Client: Which surface does the binder cover? The target is an HTH arsR-type domain-containing protein from Actinomycetota, and the binder is a 67-residue minibinder.

Target sequence: MEPTEGQFDLAVDTFKLMADNTRLRIVWALLHGEHSVNELASHLLVNPAGVSQHLAKLRSARLVNVRRDGNKAFYSLPSGHVQQLVEHALFHADHVDDNYLEQCDETSHQVRGQR

Starting binder: SRARVRELAEQMGEDLREFWEGMDPEEREKLVREAVKDARQLMDDGEEFDELKDDFIDRLVEGLEAQ

Folding the sequences together gives this model.
């Protein structure tokens, strides 16, 4: 069964939103669980307003969910599909970085003097 | 467009509310300036954003002060 035109558009938008270093790091942090805006800002060393702007873009593309608890907003990933997308992109990057070694599965890769 | 700018402002207001209550007036001014700068940098057309800046700030502050 061929994907619909709408499914292609959604997939393109997903890739466009992932094509940003800060947004990718936000989603990566959320792989490890739900986080508040303050926790994300502190972890990424990005001002809270910048994190919030990125989260708004991710939310409009349905790449994150939000819940409110008092004055705090907590963000999480909506499904395992988003998690797998990010994980596989980073596994691919790790593979390219170690291009003369056997493929690593999910183990930590060795730090190397990179270009 | 105006609708996207307002939506962004409302979302950012909700996200940043946890910081707002504990800030003095100078800190609040800085937060608003940072929010404006960050929103502008991510828009495709900064001049279009500048025309909507006051509306953005009004919506942002409304969200920062909401319950």
């Amino acid at each position: 069964m061929e994907p619909t035109e709408g499914q292609f558009d959604l997939a393109v938008d997903t890739f466009k939103l992932m094509a940003d270093n800060t947004r990718l790091r936000i989603v990566w942090a959320l792989l490890h669980g739900e986080h508040s805006v303050n926790e994300l800002a502190s972890h990424l060393l990005v001002n809270p307003a910048g994190v919030s702007q990125h989260l708004a873009k991710l939310r409009s593309a349905r790449l994150v969910n939000v819940r409110r608890d008092g004055n705090k907003a907590f963000y999480s990933l909506p499904s395992g599909h988003v998690q797998q997308l990010v994980e596989h992109a980073l596994f691919h990057a790790d593979h390219v970085d170690d291009n003369y070694l056997e493929q690593c599965d999910e183990t930590s890769h060795q730090v190397r003097g990179q270009r | 467009s105006r609708a996207r700018v307002r939506e962004l402002a409302e979302q950012m207001g909700e996200d940043l509310r946890e910081f707002w209550e504990g800030m003095d007036p100078e800190e609040r001014e800085k937060l608003v300036r940072e929010a404006v700068k960050d929103a502008r940098q991510l828009m495709d057309d900064g001049e279009e954003f500048d025309e909507l800046k006051d509306d953005f700030i009004d919506r942002l502050v409304e969200g920062l002060e909401a319950q």

Consultant: It covers the target's helical stretch from Pro48 to Arg59, nearby Val37 and Asn38, and the strands and turn from Arg68 to Tyr75. The binder's first helix makes most contacts, and its second supplies the rest. All structures and binding effects here are computed predictions, not measurements.

Client: What happens in round one, with aspartate in place of Glu34 and glutamate in place of Asp50 in the binder?

Consultant: The pair is predicted to be helpful and becomes the running best. Position 34 only grazes the target's Asn47 and Ala49 either way, position 50 has no lasting contact, and the first helix loses some packing on Gln53 and Ala56. The contacts don't explain the gain.

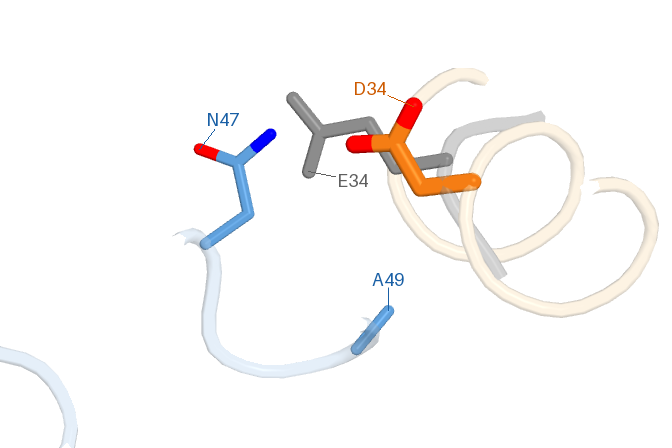
Aspartate in place of Glu34 near Asn47 and Ala49, with the old side chain gray, the new one orange and target residues blue. Each close-up shows one of several predicted models, with close polar atoms joined by dashes; the discussion ignores those that don't recur across predictions.

Client: And glutamine in place of Glu18?

Consultant: That is predicted to be very harmful. Glutamine still lies against the target's Lys72, but the backbone hydrogen bond to Asn71 disappears, as does binder Met12's contact with Ser52. Negative charge may matter beside that lysine.

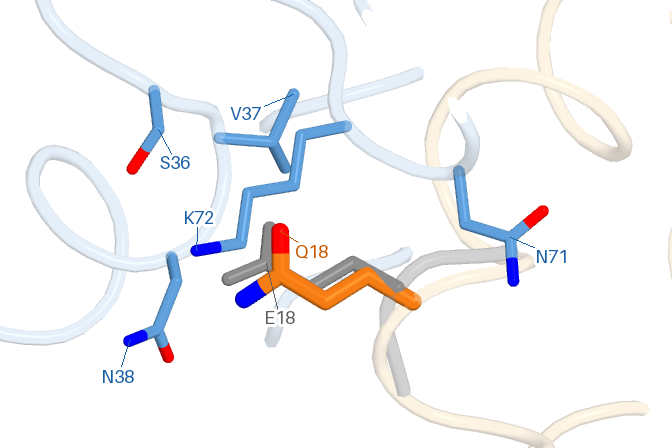
Glutamine in place of Glu18, with target residues including Asn71 and Lys72.

Client: Aspartate in place of Glu21?

Consultant: It is predicted to be harmless, without a gain, so Glu21 stays. Both acids just brush the target's Asn71.

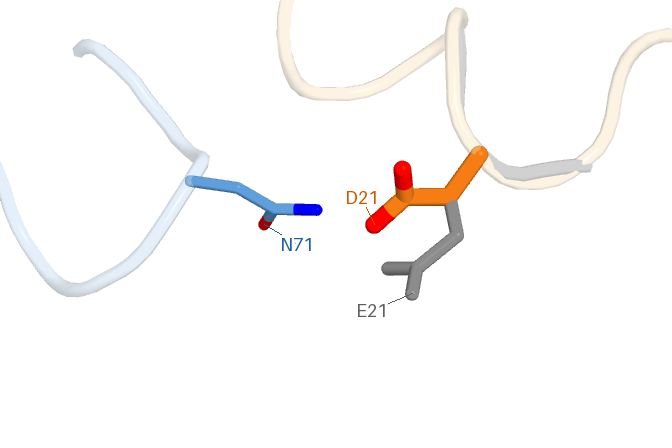
Aspartate in place of Glu21, near Asn71.

Client: What about glycine in place of Met23?

Consultant: This mutation is predicted to be helpful and joins the running best. Neither residue keeps contact with the target from this loop, but the binder's Glu18 and Glu21 now rest against Asn71. Glycine's flexibility may let the end of the first helix settle there.

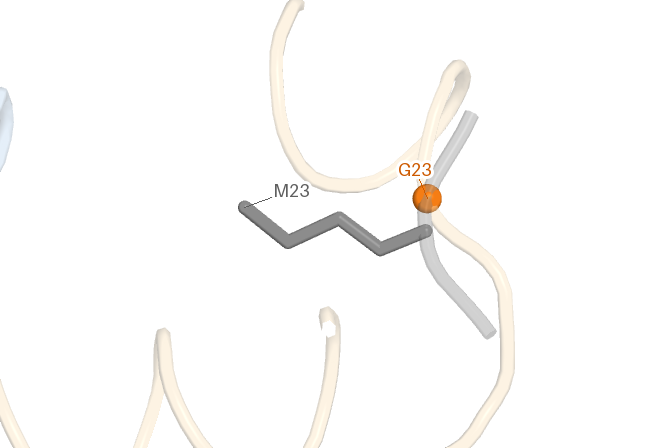
Glycine in place of Met23, with no target residue close enough to draw.

Client: Threonine in place of Glu21?

Consultant: The swap is predicted to be harmless and isn't kept. Threonine packs less on the target's Asn71 but retains the hydrogen bond Glu21 now makes there, suggesting that charge is optional.

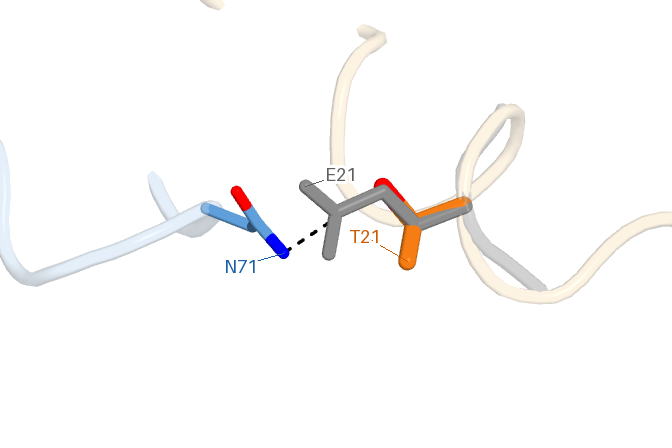
Threonine in place of Glu21, beside Asn71.

Client: Leucine in place of Asp15, with glutamine in place of Leu42?

Consultant: Together they are predicted to be severely harmful, leaving no reliable binding pose. Asp15 sits against the target's Val37 and hydrogen-bonds to Ser52 and Tyr75, which leucine's side chain cannot do. Leu42's packing on Gln53 and Lys57 is also at stake, so the blame can't be divided.

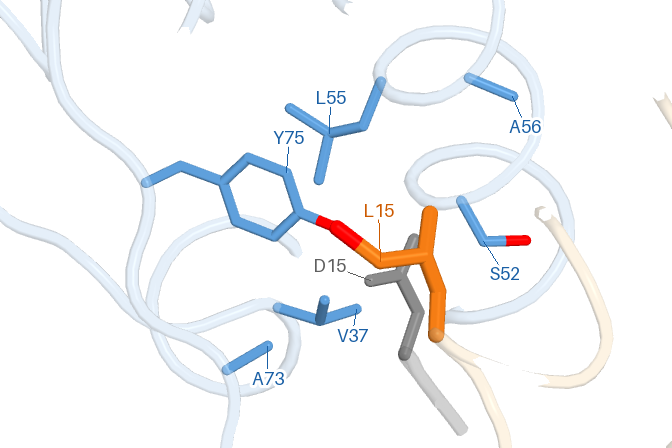
Leucine in place of Asp15, with target residues including Val37, Ser52 and Tyr75.

Client: Proline in place of Glu14, plus glutamine in place of Leu16?

Consultant: This pair is predicted to be very harmful, with no dependable placement on the target. Proline cannot make Glu14's salt bridge to Arg68 and tends to break helices. Glutamine puts a polar group where Leu16 meets Pro48, Ala49 and Ser52. Either could be responsible.

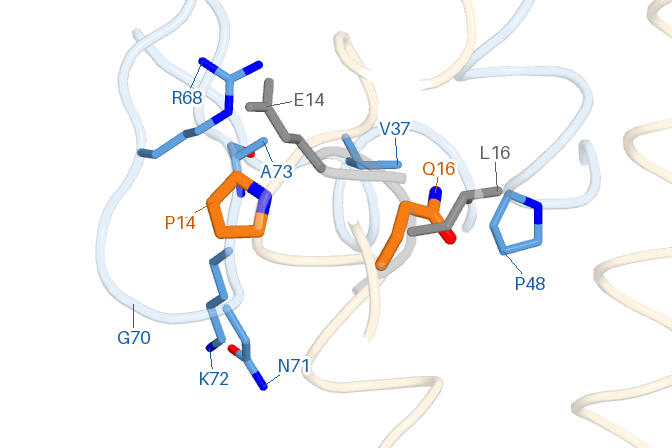
Proline in place of Glu14 and glutamine in place of Leu16, overlaid on the earlier pose near Pro48 and Arg68.

Client: How does aspartate in place of Glu14 fare?

Consultant: It is predicted to be harmless, though not adopted. The shorter acid preserves both the packing and the salt bridge with the target's Arg68, so length seems negotiable.

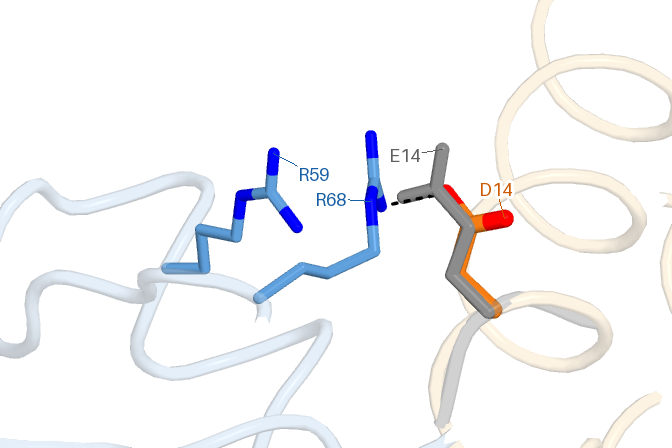
Aspartate in place of Glu14, with Arg59 and Arg68.

Client: And aspartate in place of Glu18?

Consultant: Here shortening is predicted to be harmful. The charge, the contact with the target's Lys72 and the backbone bond to Asn71 survive, but packing on Asn71 goes. Reach probably matters too.

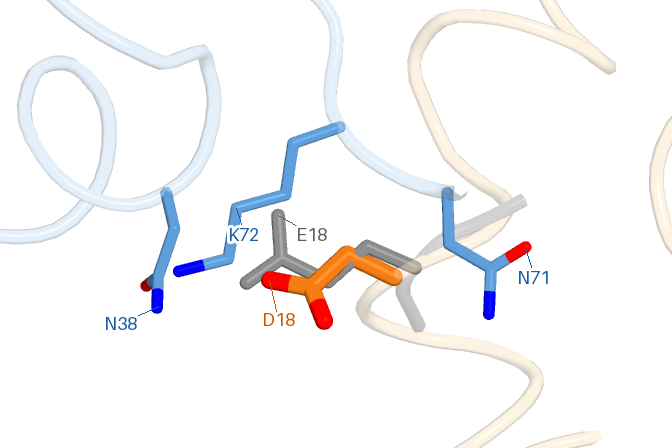
Aspartate in place of Glu18, with Asn38, Asn71 and Lys72.

Client: Tyrosine in place of Glu14?

Consultant: That mutation is predicted to be strongly harmful. Tyrosine lies against the target's Arg68 and Ala73 and hydrogen-bonds to Gly70's backbone, but the salt bridge is gone and binder Glu18 stops packing on Asn71. The new contacts apparently cannot replace the charge pairing.

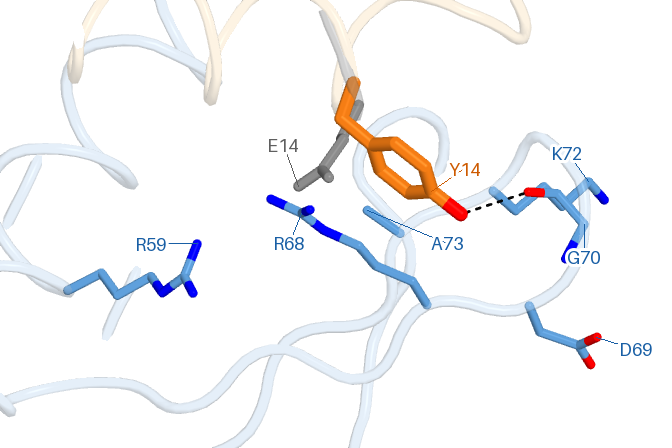
Tyrosine in place of Glu14, with target residues including Arg68, Gly70 and Ala73.

Client: Isoleucine in place of Leu16?

Consultant: It is predicted to be harmful. Isoleucine keeps the target's Pro48 but loses Ala49 and Ser52, although binder Asp34 gains contact with Asn47. Branching nearer the backbone probably fits this patch less well.

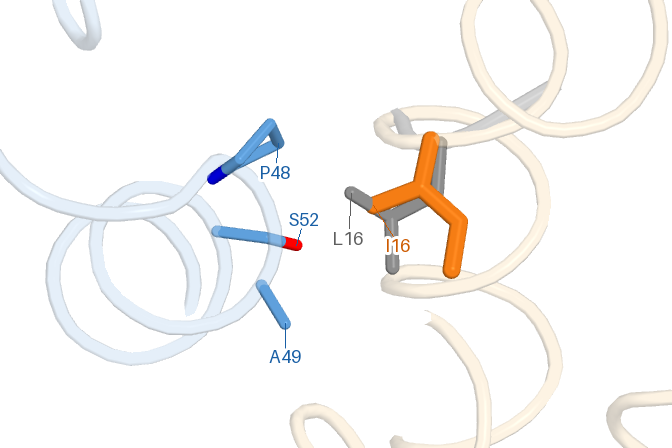
Isoleucine in place of Leu16, with Pro48, Ala49 and Ser52.

Client: Glutamate in place of Gln11, alongside aspartate in place of Glu21?

Consultant: The combination is predicted to be harmless, and the running best stands. Glu11 leans on the target's Arg59, which glutamine only skims, but forms no salt bridge. Asp21 keeps the packing and hydrogen bond with Asn71.

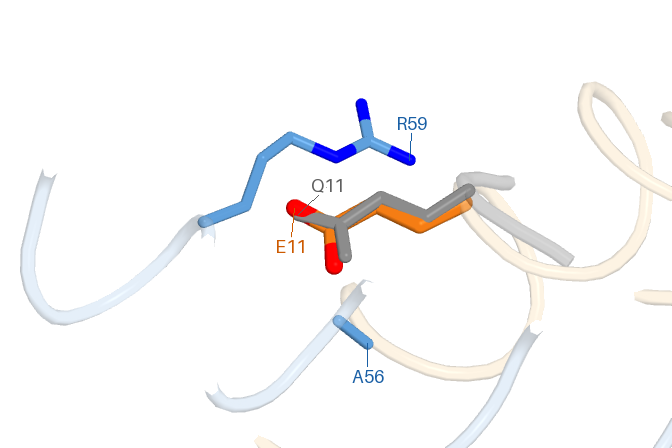
Glutamate in place of Gln11, with Ala56 and Arg59.

Client: Threonine in place of Glu18?

Consultant: This is predicted to be very harmful. Both contacts with the target's Asn71 remain, but the one with Lys72 is lost. Short and uncharged, threonine seems a poor partner for that lysine.

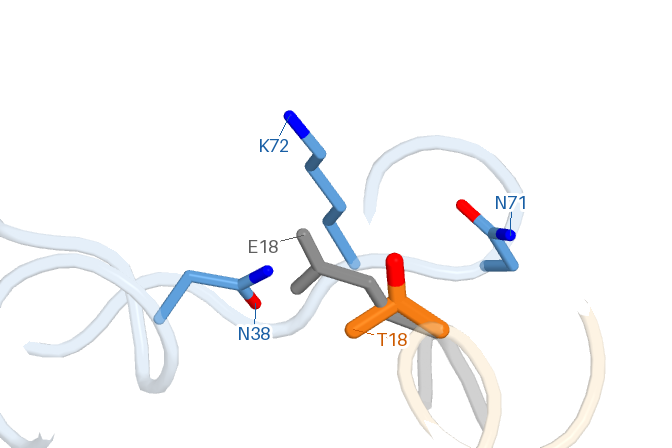
Threonine in place of Glu18, with Asn38, Asn71 and Lys72.

Client: Histidine in place of Glu18?

Consultant: Histidine is predicted to be harmful. It keeps glutamate's contacts, adds packing on the target's Asn38 and makes another hydrogen bond to Asn71. These additions perhaps only partly offset the missing negative charge.

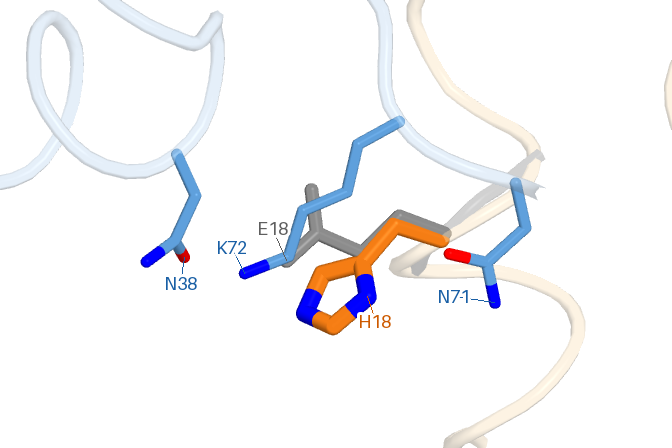
Histidine in place of Glu18, with Asn38, Asn71 and Lys72.

Client: Alanine in place of Glu14, with glutamate in place of Asp15?

Consultant: The two are predicted to be severely harmful, and no convincing pose emerges. Alanine gives up the salt bridge to the target's Arg68, while glutamate may be too long for aspartate's bonds to Ser52 and Tyr75. Their effects can't be separated.

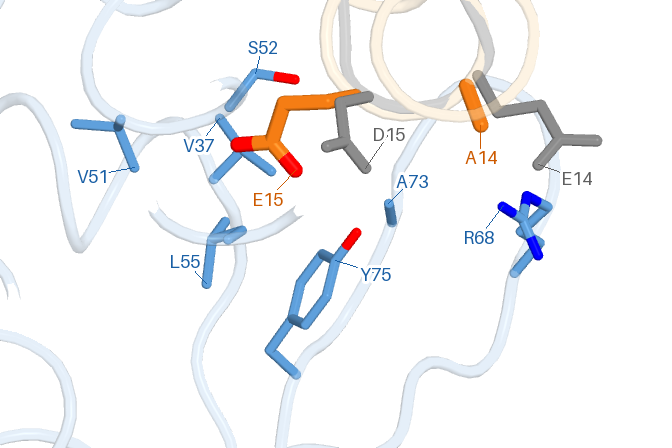
Alanine in place of Glu14 and glutamate in place of Asp15, overlaid on the earlier pose near Ser52, Arg68 and Tyr75.

Client: Serine in place of Gln11?

Consultant: It is predicted to be harmless, and Gln11 stays. Both residues only skim the target's Ser52, Ala56 and Arg59, with serine also brushing Tyr75, so little seems to depend on this side chain.

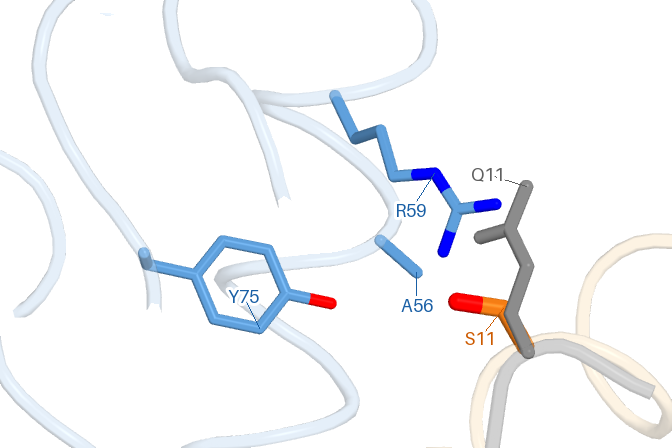
Serine in place of Gln11, with Ala56, Arg59 and Tyr75.

Client: Methionine in place of Phe19?

Consultant: This too is predicted to be harmless, and isn't carried forward. Methionine covers the same target residues, Val37, Asn38 and Pro48, suggesting that hydrophobic bulk suffices without a ring.

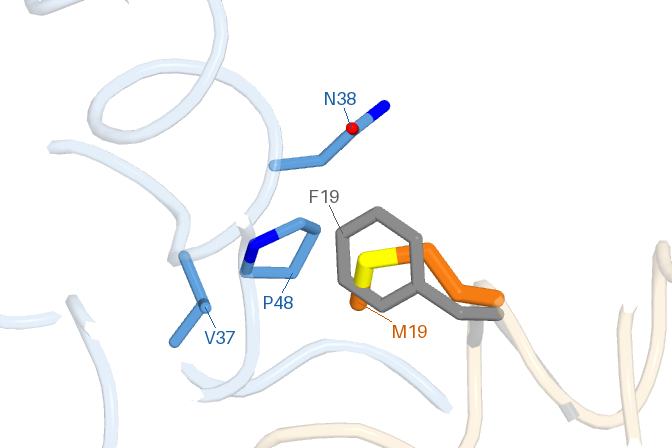
Methionine in place of Phe19, with Val37, Asn38 and Pro48.

Client: Glutamate in place of Asp38?

Consultant: The longer acid is predicted to be helpful and enters the running best. From the second helix it still packs on the target's Ala49, Gly50 and Gln53, but its hydrogen bond moves from Gly50's backbone to Gln53. The extra reach may allow a better-placed bond.

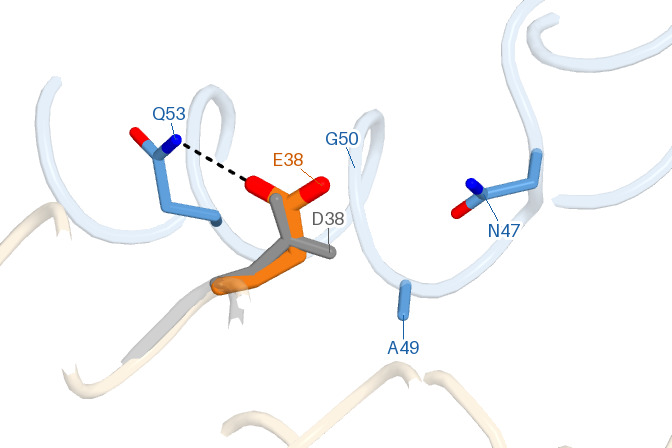
Glutamate in place of Asp38, with Asn47, Ala49, Gly50 and Gln53.

Client: Phenylalanine in place of Leu42?

Consultant: That is predicted to be harmless, so Leu42 remains. The ring adds the target's Ala56 to leucine's contacts with Gln53 and Lys57, without evident benefit.

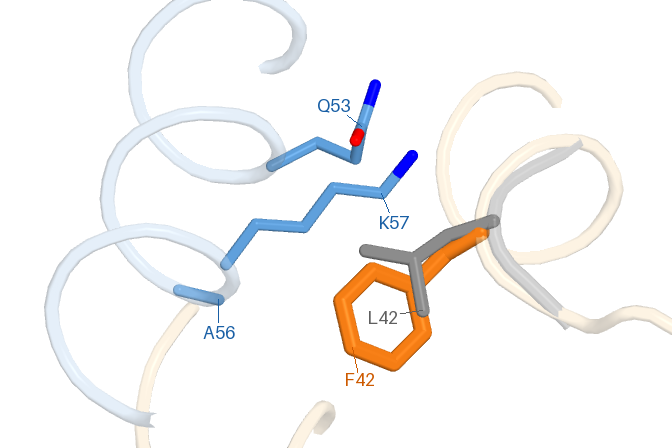
Phenylalanine in place of Leu42, with Gln53, Ala56 and Lys57.

Client: Which design comes out best overall?

Consultant: The one combining Asp34, Glu50, Gly23 and Glu38. It is predicted to be far better than the start, with a confidently modelled interface.

Final binder: SRARVRELAEQMGEDLREFWEGGDPEEREKLVRDAVKEARQLMDDGEEFEELKDDFIDRLVEGLEAQ

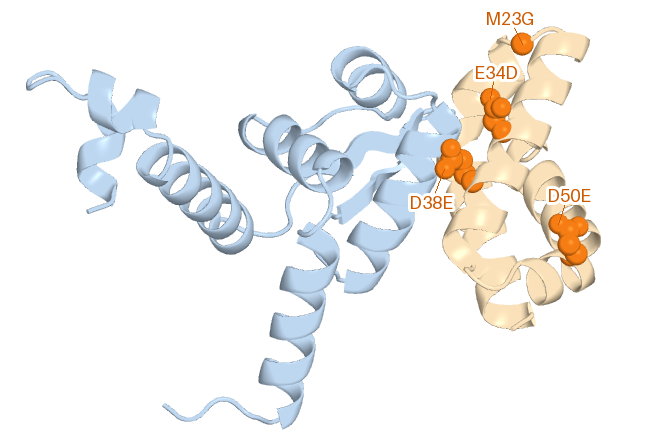
The final complex, with the target pale blue, the binder pale orange and side chains that differ from the start as orange spheres.

Client: So what does this target want from a binder?

Consultant: The predictions favor an acid at binder position 14, near the target's arginines. In the final model Glu14 packs on Arg68 and forms its salt bridge with Arg59. They favor glutamate specifically at 18, against Asn71 and Lys72, and glutamate over aspartate at 38, reaching Gln53. Asp15, bonded to Ser52 and Tyr75, looks worth keeping, although it is only ever changed alongside another residue.

Around the target's Pro48, they favor leucine at binder position 16 and a large hydrophobic side chain at 19. Position 42 accepts leucine or phenylalanine, 11 and 21 tolerate the polar alternatives tried, and glycine suits the loop at 23. They disfavor replacing Glu18, putting isoleucine at 16, or trading the acid at 14 for tyrosine, even when a substitute makes more contacts.